Q: The target is an OmpA-like domain-containing protein from bacteria.

Target sequence: MTKLALAGGAEIDASGTGVESQLLGFITDANAQIDKTKWFDFDRLNFETGSAKLTADSKAQVDNMAAILKAYPAVKIKIGGYTDNTGKPENNLKLSDSRAKAVMEALVGLGIAADRLEAEGYGEQFAIADNATPEGRAKNRRISVSVRAK

Starting minibinder: MTLENFERQQSRLTAQMLKFFRSALKSYGYGSRRSLYTMKNIYKFYMKEMGELTRDFIEDREKELNQ

Predicted starting complex, target first:
Amino acid sequence: MTKLALAGGAEIDASGTGVESQLLGFITDANAQIDKTKWFDFDRLNFETGSAKLTADSKAQVDNMAAILKAYPAVKIKIGGYTDNTGKPENNLKLSDSRAKAVMEALVGLGIAADRLEAEGYGEQFAIADNATPEGRAKNRRISVSVRAK
Amino acid sequence: MTLENFERQQSRLTAQMLKFFRSALKSYGYGSRRSLYTMKNIYKFYMKEMGELTRDFIEDREKELNQ
């Protein structure tokens, strides 16, 4: 963990390689243009099993995201939810959608204007790792963020 | 948005769609309803993304010309 400086003098505690650092790098790079294909994965968000309820240890990274969004008021994001391929695909779409929306609602509860946020679940459609292994499935069960204005 | 950025994003969206098509077919088999369902959702996602990107590019050009 390290301290990351935000506009206006605020600081957050985050990994130098986690979603916070990647977002700040993109947001603050004057040469980086909006790119719909570019998504950054949360590294410290967890949900209770089979549910859209964020675990208590997820609070730190949600708070950090809200702080970033407050420090950079022009930024708009889309939040994507994903599952592994176990269970029924239609249930996986519903679960991932609920999870993405739960993250959005947590940010709104921390004071982020709803019109700066989109959330959508994608179920098992966009695997980034091998679903045949437990490690790959854990990687596929994720939340990601894409910058849509900055 | 620059023309270069627009073209790069369209190229990446097409490549990603084809990659995920191949992944779905490899994972579930060509003849499975699961691969078909997955491919339909991938198709819907990428067609929407490509359409919105194109609309946004055209609208940006229109705004610049109407200043």

A: Every structure and binding effect described here is computed rather than measured.

Q: What happens with R34N and Y46I, both on the binder's second helix?

A: Predicted affinity falls sharply. Binder R34 hydrogen-bonds to the backbone of target N85 and G87, rests against P89 and forms a salt bridge with E124, while binder Y46 lies against target F126. The mutant has no reliable bound model, and neither mutation can be blamed alone.

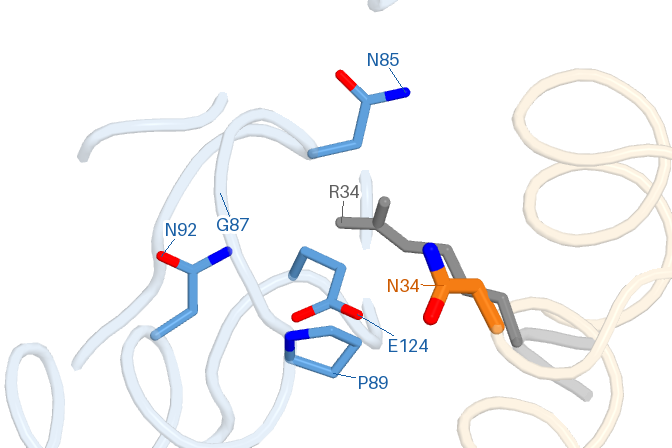
R34N is shown near target N85, G87, P89 and E124, with the old side chain gray, the new one orange and target residues blue. Here and below, any dashes link polar atoms that lie close in one sampled model; the description keeps to bonds found in a majority of the models.

Q: How about Q16T on the first helix with E49H on the second?

A: This pair scores far below the start. Binder Q16 only grazes target T37, but E49 forms salt bridges with target K36 and R148. Losing that negative charge is a plausible cause, although the mutations come together and the mutant's placement is uncertain.

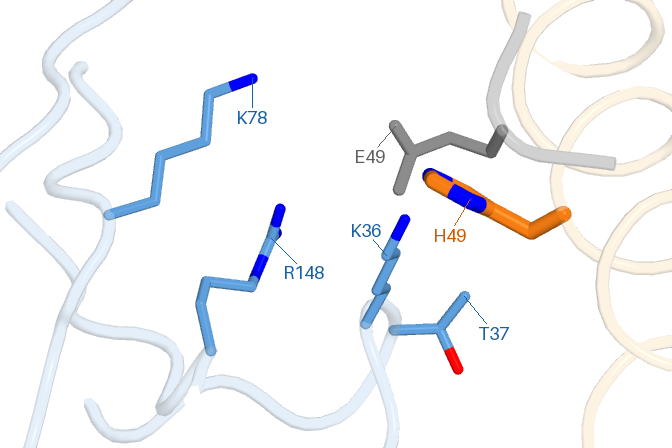
E49H is shown with target K36, T37, K78 and R148.

Q: And Q9Y with L13T, on the first helix?

A: They are predicted to diminish binding greatly. Binder Q9 hydrogen-bonds to the backbone of target I34 and K36, and L13 leans on target T37. Tyrosine may fit poorly against that backbone, and threonine offers less nonpolar surface, but no dependable model tests either idea.

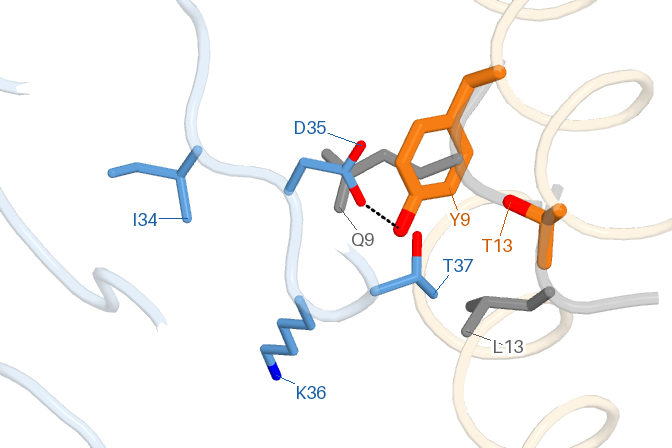
Q9Y and L13T appear beside target I34, D35, K36 and T37.

Q: What does R34I do alone?

A: Predicted affinity decreases steeply. Isoleucine makes no lasting contact where arginine reaches target N85, G87, P89 and E124, and binder Y37 loses touch with target L93. These target loops appear to favor a long, positively charged hydrogen-bond donor.

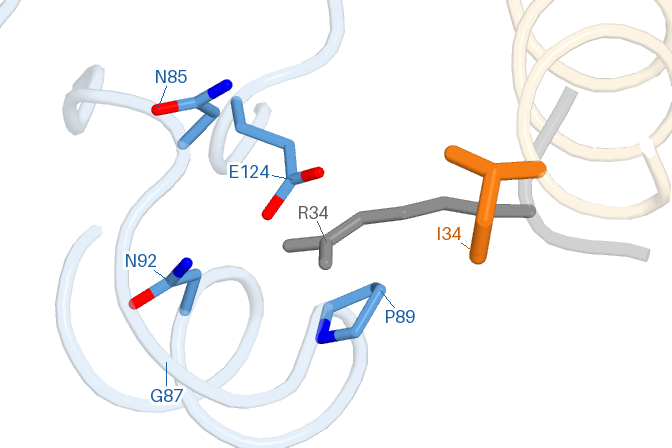
R34I is drawn with target N85, G87, P89 and E124.

Q: What about Y46P?

A: It scores far below the start, with no trustworthy bound arrangement. Proline removes the ring that meets target F126. It also lacks a backbone amide hydrogen, so it may distort the binder's second helix.

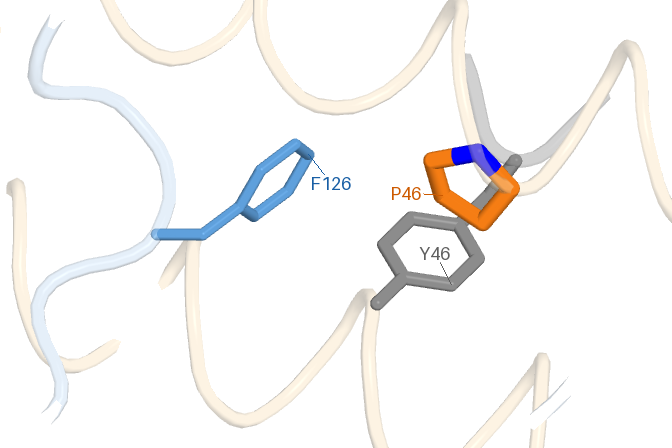
Y46P is overlaid on the earlier design's pose beside target F126.

Q: How does E49L fare?

A: Predicted affinity falls a long way, and the mutant cannot be placed reliably. Leucine could mimic glutamate's nonpolar contact with target K36, but not its salt bridges to K36 and R148, which suggests that the charge matters.

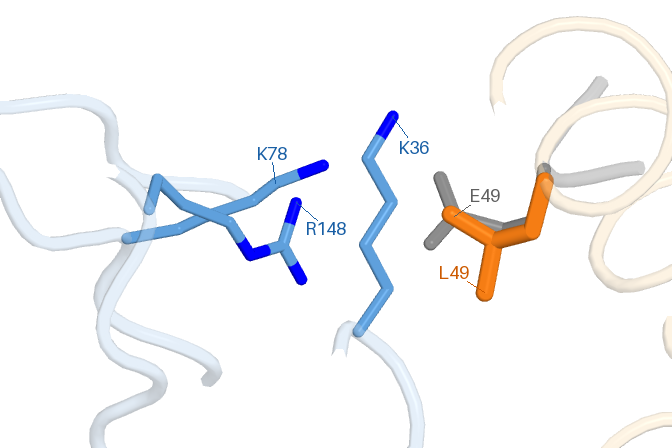
E49L is shown with target K36, K78 and R148.

Q: And E52D, on the second helix?

A: Predicted affinity decreases sharply. Binder E52 forms a salt bridge with target K36, whereas aspartate hardly reaches it. The charge is unchanged, so shortening the side chain by one carbon is the likely problem.

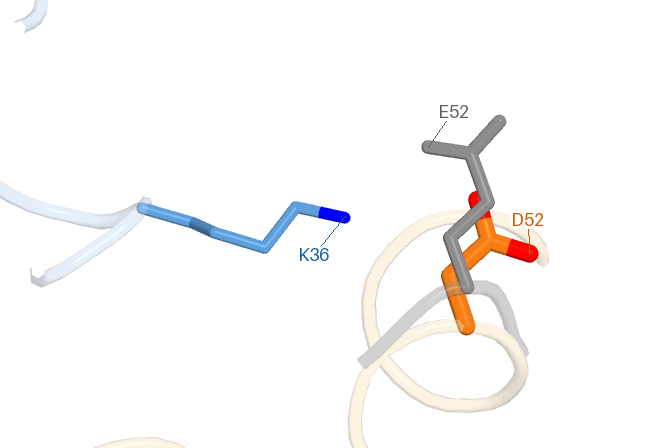
E52D appears beside target K36.

Q: What does N5H do, early in the first helix?

A: Predicted affinity increases, and this mutant becomes the current lead. Histidine keeps asparagine's contact with target Q33 and its hydrogen bond to the I34 backbone, but drops the hydrogen bond to Q33. Nearby, binder Q9 trades a hydrogen bond to target I34 for one to D35, L13 gains contact with target K36, and Q16 bonds to the target T37 backbone. The benefit may come from this resettling along the loop.

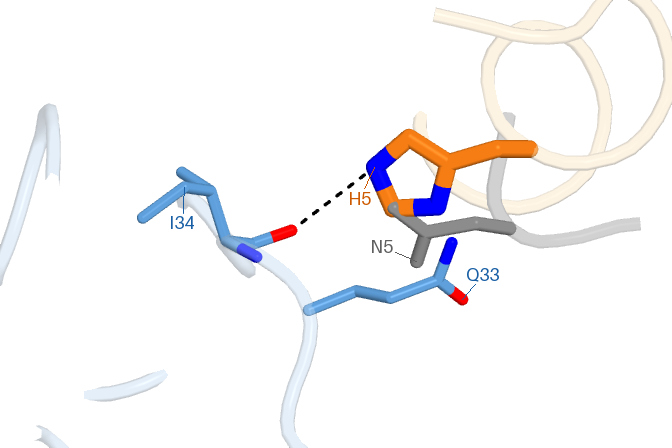
N5H is drawn with target Q33 and I34.

Q: With H5 carried forward, what about L13W and F20Y on the first helix?

A: The mutant scores far below the current lead. Binder L13 nestles against target K36 and T37, and F20 against target F126. Tryptophan's bulk or tyrosine's hydroxyl may be hard to accommodate, but without a credible bound model the cause stays open.

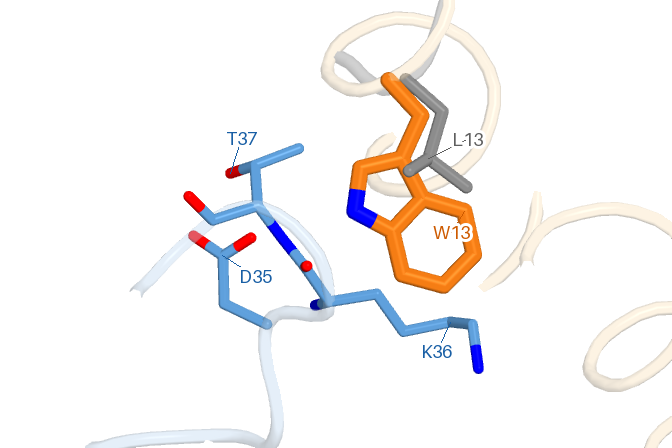
L13W is overlaid on the earlier design's pose near target D35, K36 and T37.

Q: How do Q16L and Y46I fare together?

A: They are predicted to boost binding, and both join H5 in the current lead. L16 stays against target T37 while giving up glutamine's hydrogen bond, and I46 only brushes target F126, which tyrosine contacts more fully. Binder F45 gains contact with target L93 and E120, so neighboring packing may improve. Neither mutation earns the credit alone, but I46 being tolerated here points toward R34N as the trouble in the earlier pair.

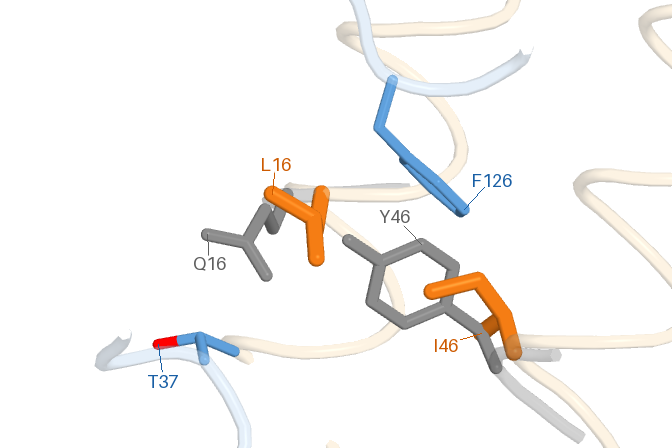
Q16L and Y46I are shown with target T37 and F126.

Q: What about R8L on the first helix with L53Y on the second?

A: Predicted affinity falls greatly. In the current lead, R8 hydrogen-bonds to target Q33 and L53 lies along target K36. Leucine cannot make that bond, and tyrosine may crowd the lysine, but the mutant's placement is too uncertain to say which matters.

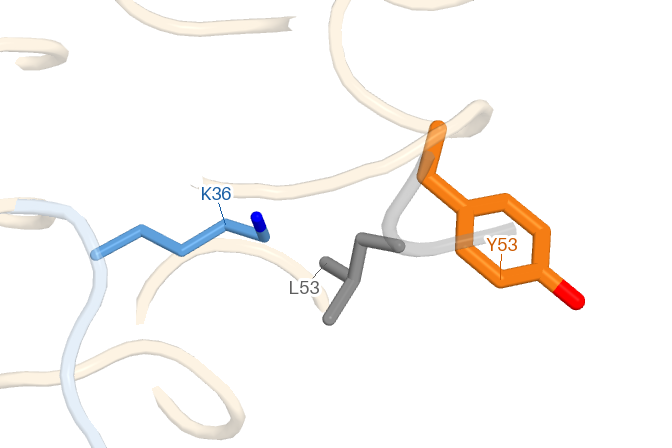
L53Y is overlaid on the earlier design's pose beside target K36.

Q: And R12A, on the first helix?

A: It scores far below the current lead. Arginine's salt bridge with target D35 disappears, leaving alanine just skimming T37, and binder F45 loses target L93 and E120. The charge pair probably helps hold the binder in position.

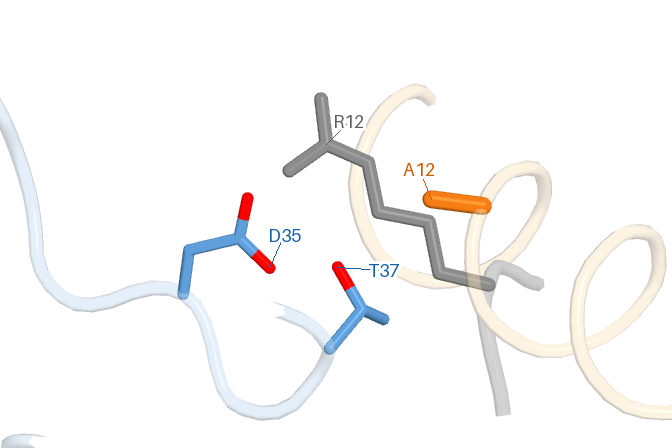
R12A appears with target D35 and T37.

Q: What happens with E52L?

A: This mutation is predicted to diminish binding severely, and no convincing complex emerges. Leucine removes a possible repulsion from target E118, but also the salt bridge with K36. Together with E52D, this suggests that the position needs both charge and reach.

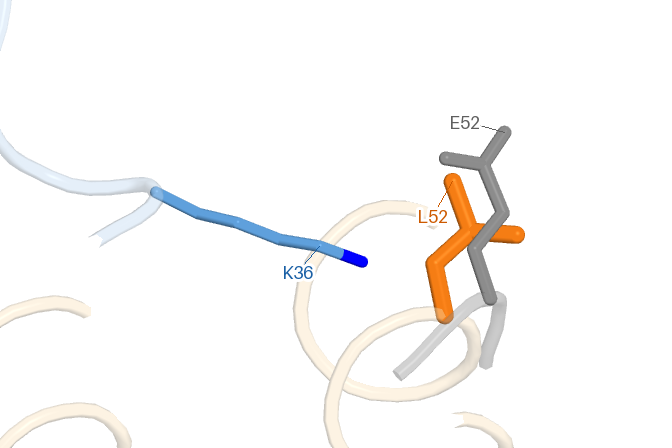
E52L is drawn beside target K36.

Q: How about E49A?

A: Predicted affinity decreases steeply. In the current lead, E49 forms salt bridges with target K36, K78 and R148, while alanine has no stable contact. Binder D56 picks up a salt bridge with target K36, apparently too little to replace an acid within that positive cluster.

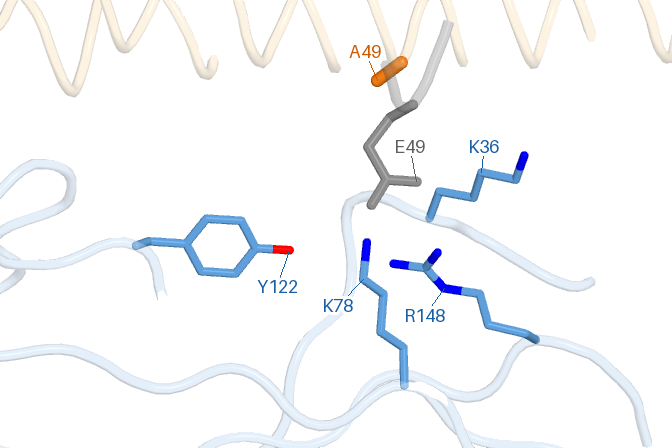
E49A is shown with target K36, K78, Y122 and R148.

Q: What do H5A and R34L do?

A: The pair scores far below the current lead and yields no reliable complex. Alanine lacks the ring that meets target Q33 and I34, and leucine cannot reproduce arginine's bonds to target N85 and E124. The result echoes R34I, although H5A may contribute.

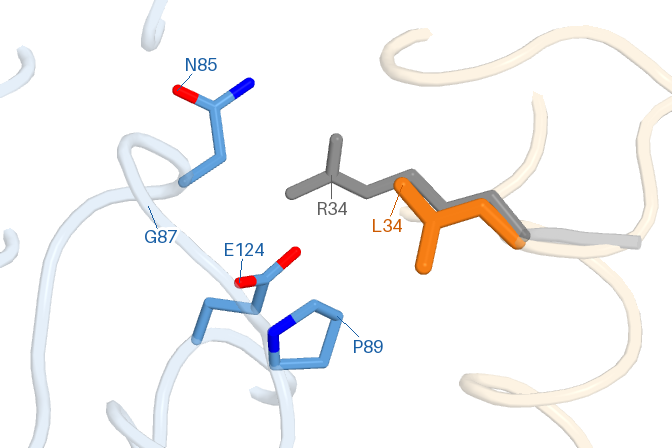
R34L appears near target N85, G87, P89 and E124.

Q: And F45L, on the second helix?

A: Predicted affinity falls sharply. Phenylalanine spans target L93, E120, Y122 and F126, whereas leucine retains only Y122 and F126. The broad ring seems necessary to cover this patch.

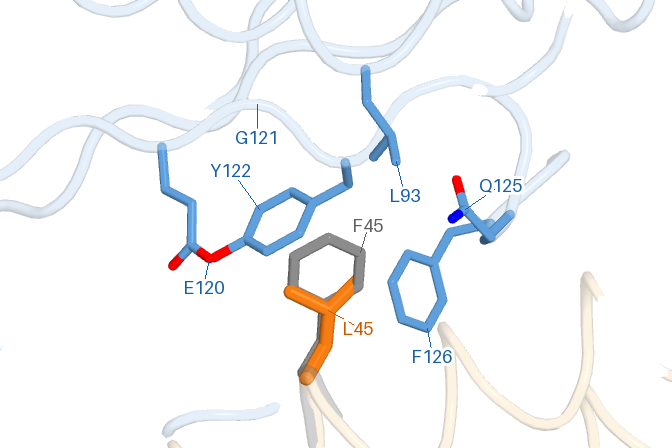
F45L is drawn with target L93, E120, Y122 and F126.

Q: What about F20H?

A: Predicted affinity rises, and H20 enters the current lead. Histidine sits against target F126 as phenylalanine does, while binder T38 loses contact with target Q125. These contacts do not explain the gain.

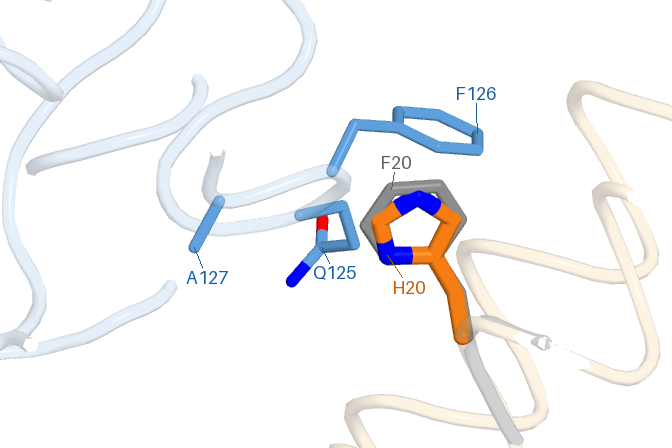
F20H is shown beside target Q125, F126 and A127.

Q: How do E4K and K19H fare, on the first helix?

A: Predicted affinity is essentially unchanged, so neither is kept. Neither position holds a contact with the target before or after. Binder R34 gains a hydrogen bond to the target G87 backbone and Y37 meets target L93, without evident benefit.

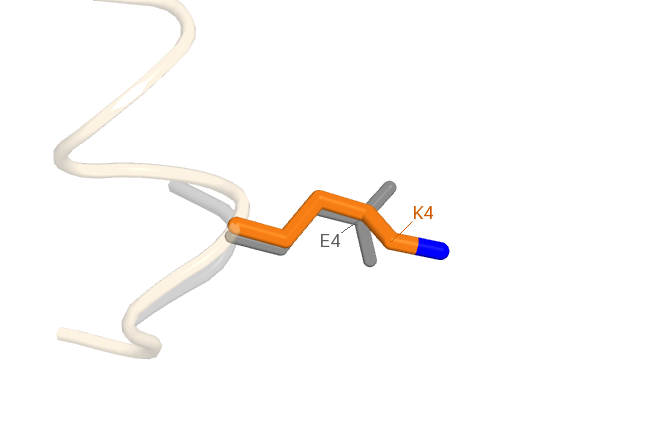
E4K is shown with no target residue close enough to draw.

Q: Which design is best overall?

A: The one carrying N5H, Q16L, F20H and Y46I scores far above the start, with a confidently modelled interface.

Final sequence: MTLEHFERQQSRLTALMLKHFRSALKSYGYGSRRSLYTMKNIYKFIMKEMGELTRDFIEDREKELNQ

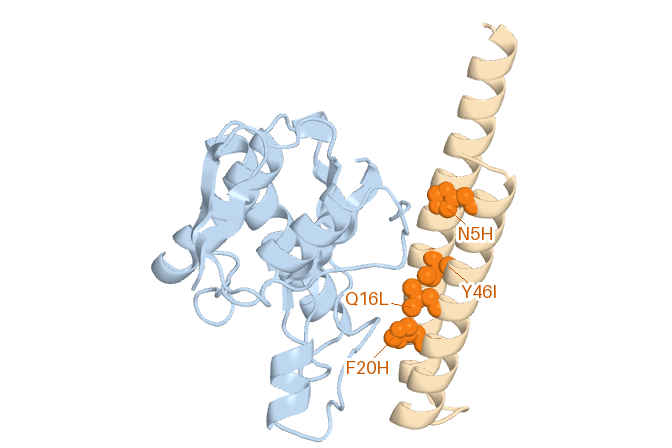
The whole final complex shows the target in pale blue and the binder in pale orange, with side chains that differ from the start as orange spheres.

Q: What does this target want from a binder?

A: The predictions favor long, complementary charged side chains: binder R12 for target D35, R34 for target E124 and the N85 backbone, E49 for the target's K36, K78 and R148 cluster, and E52 for target K36.

They also favor an aromatic ring at binder position 45, with L16, H20, I42 and I46 joining it around target F126, though L16 and I46 are supported only as a pair. Along the target loop from Q33 to T37, they favor histidine at binder position 5, with a hydrogen-bonding Q9 and a nonpolar L13 retained on less direct evidence.

They argue against neutralizing the key charges, shortening E52, shrinking F45 or placing proline at binder position 46. Bulky rings at binder positions 9, 13 and 53 also look unfavorable, although each appears only alongside another mutation.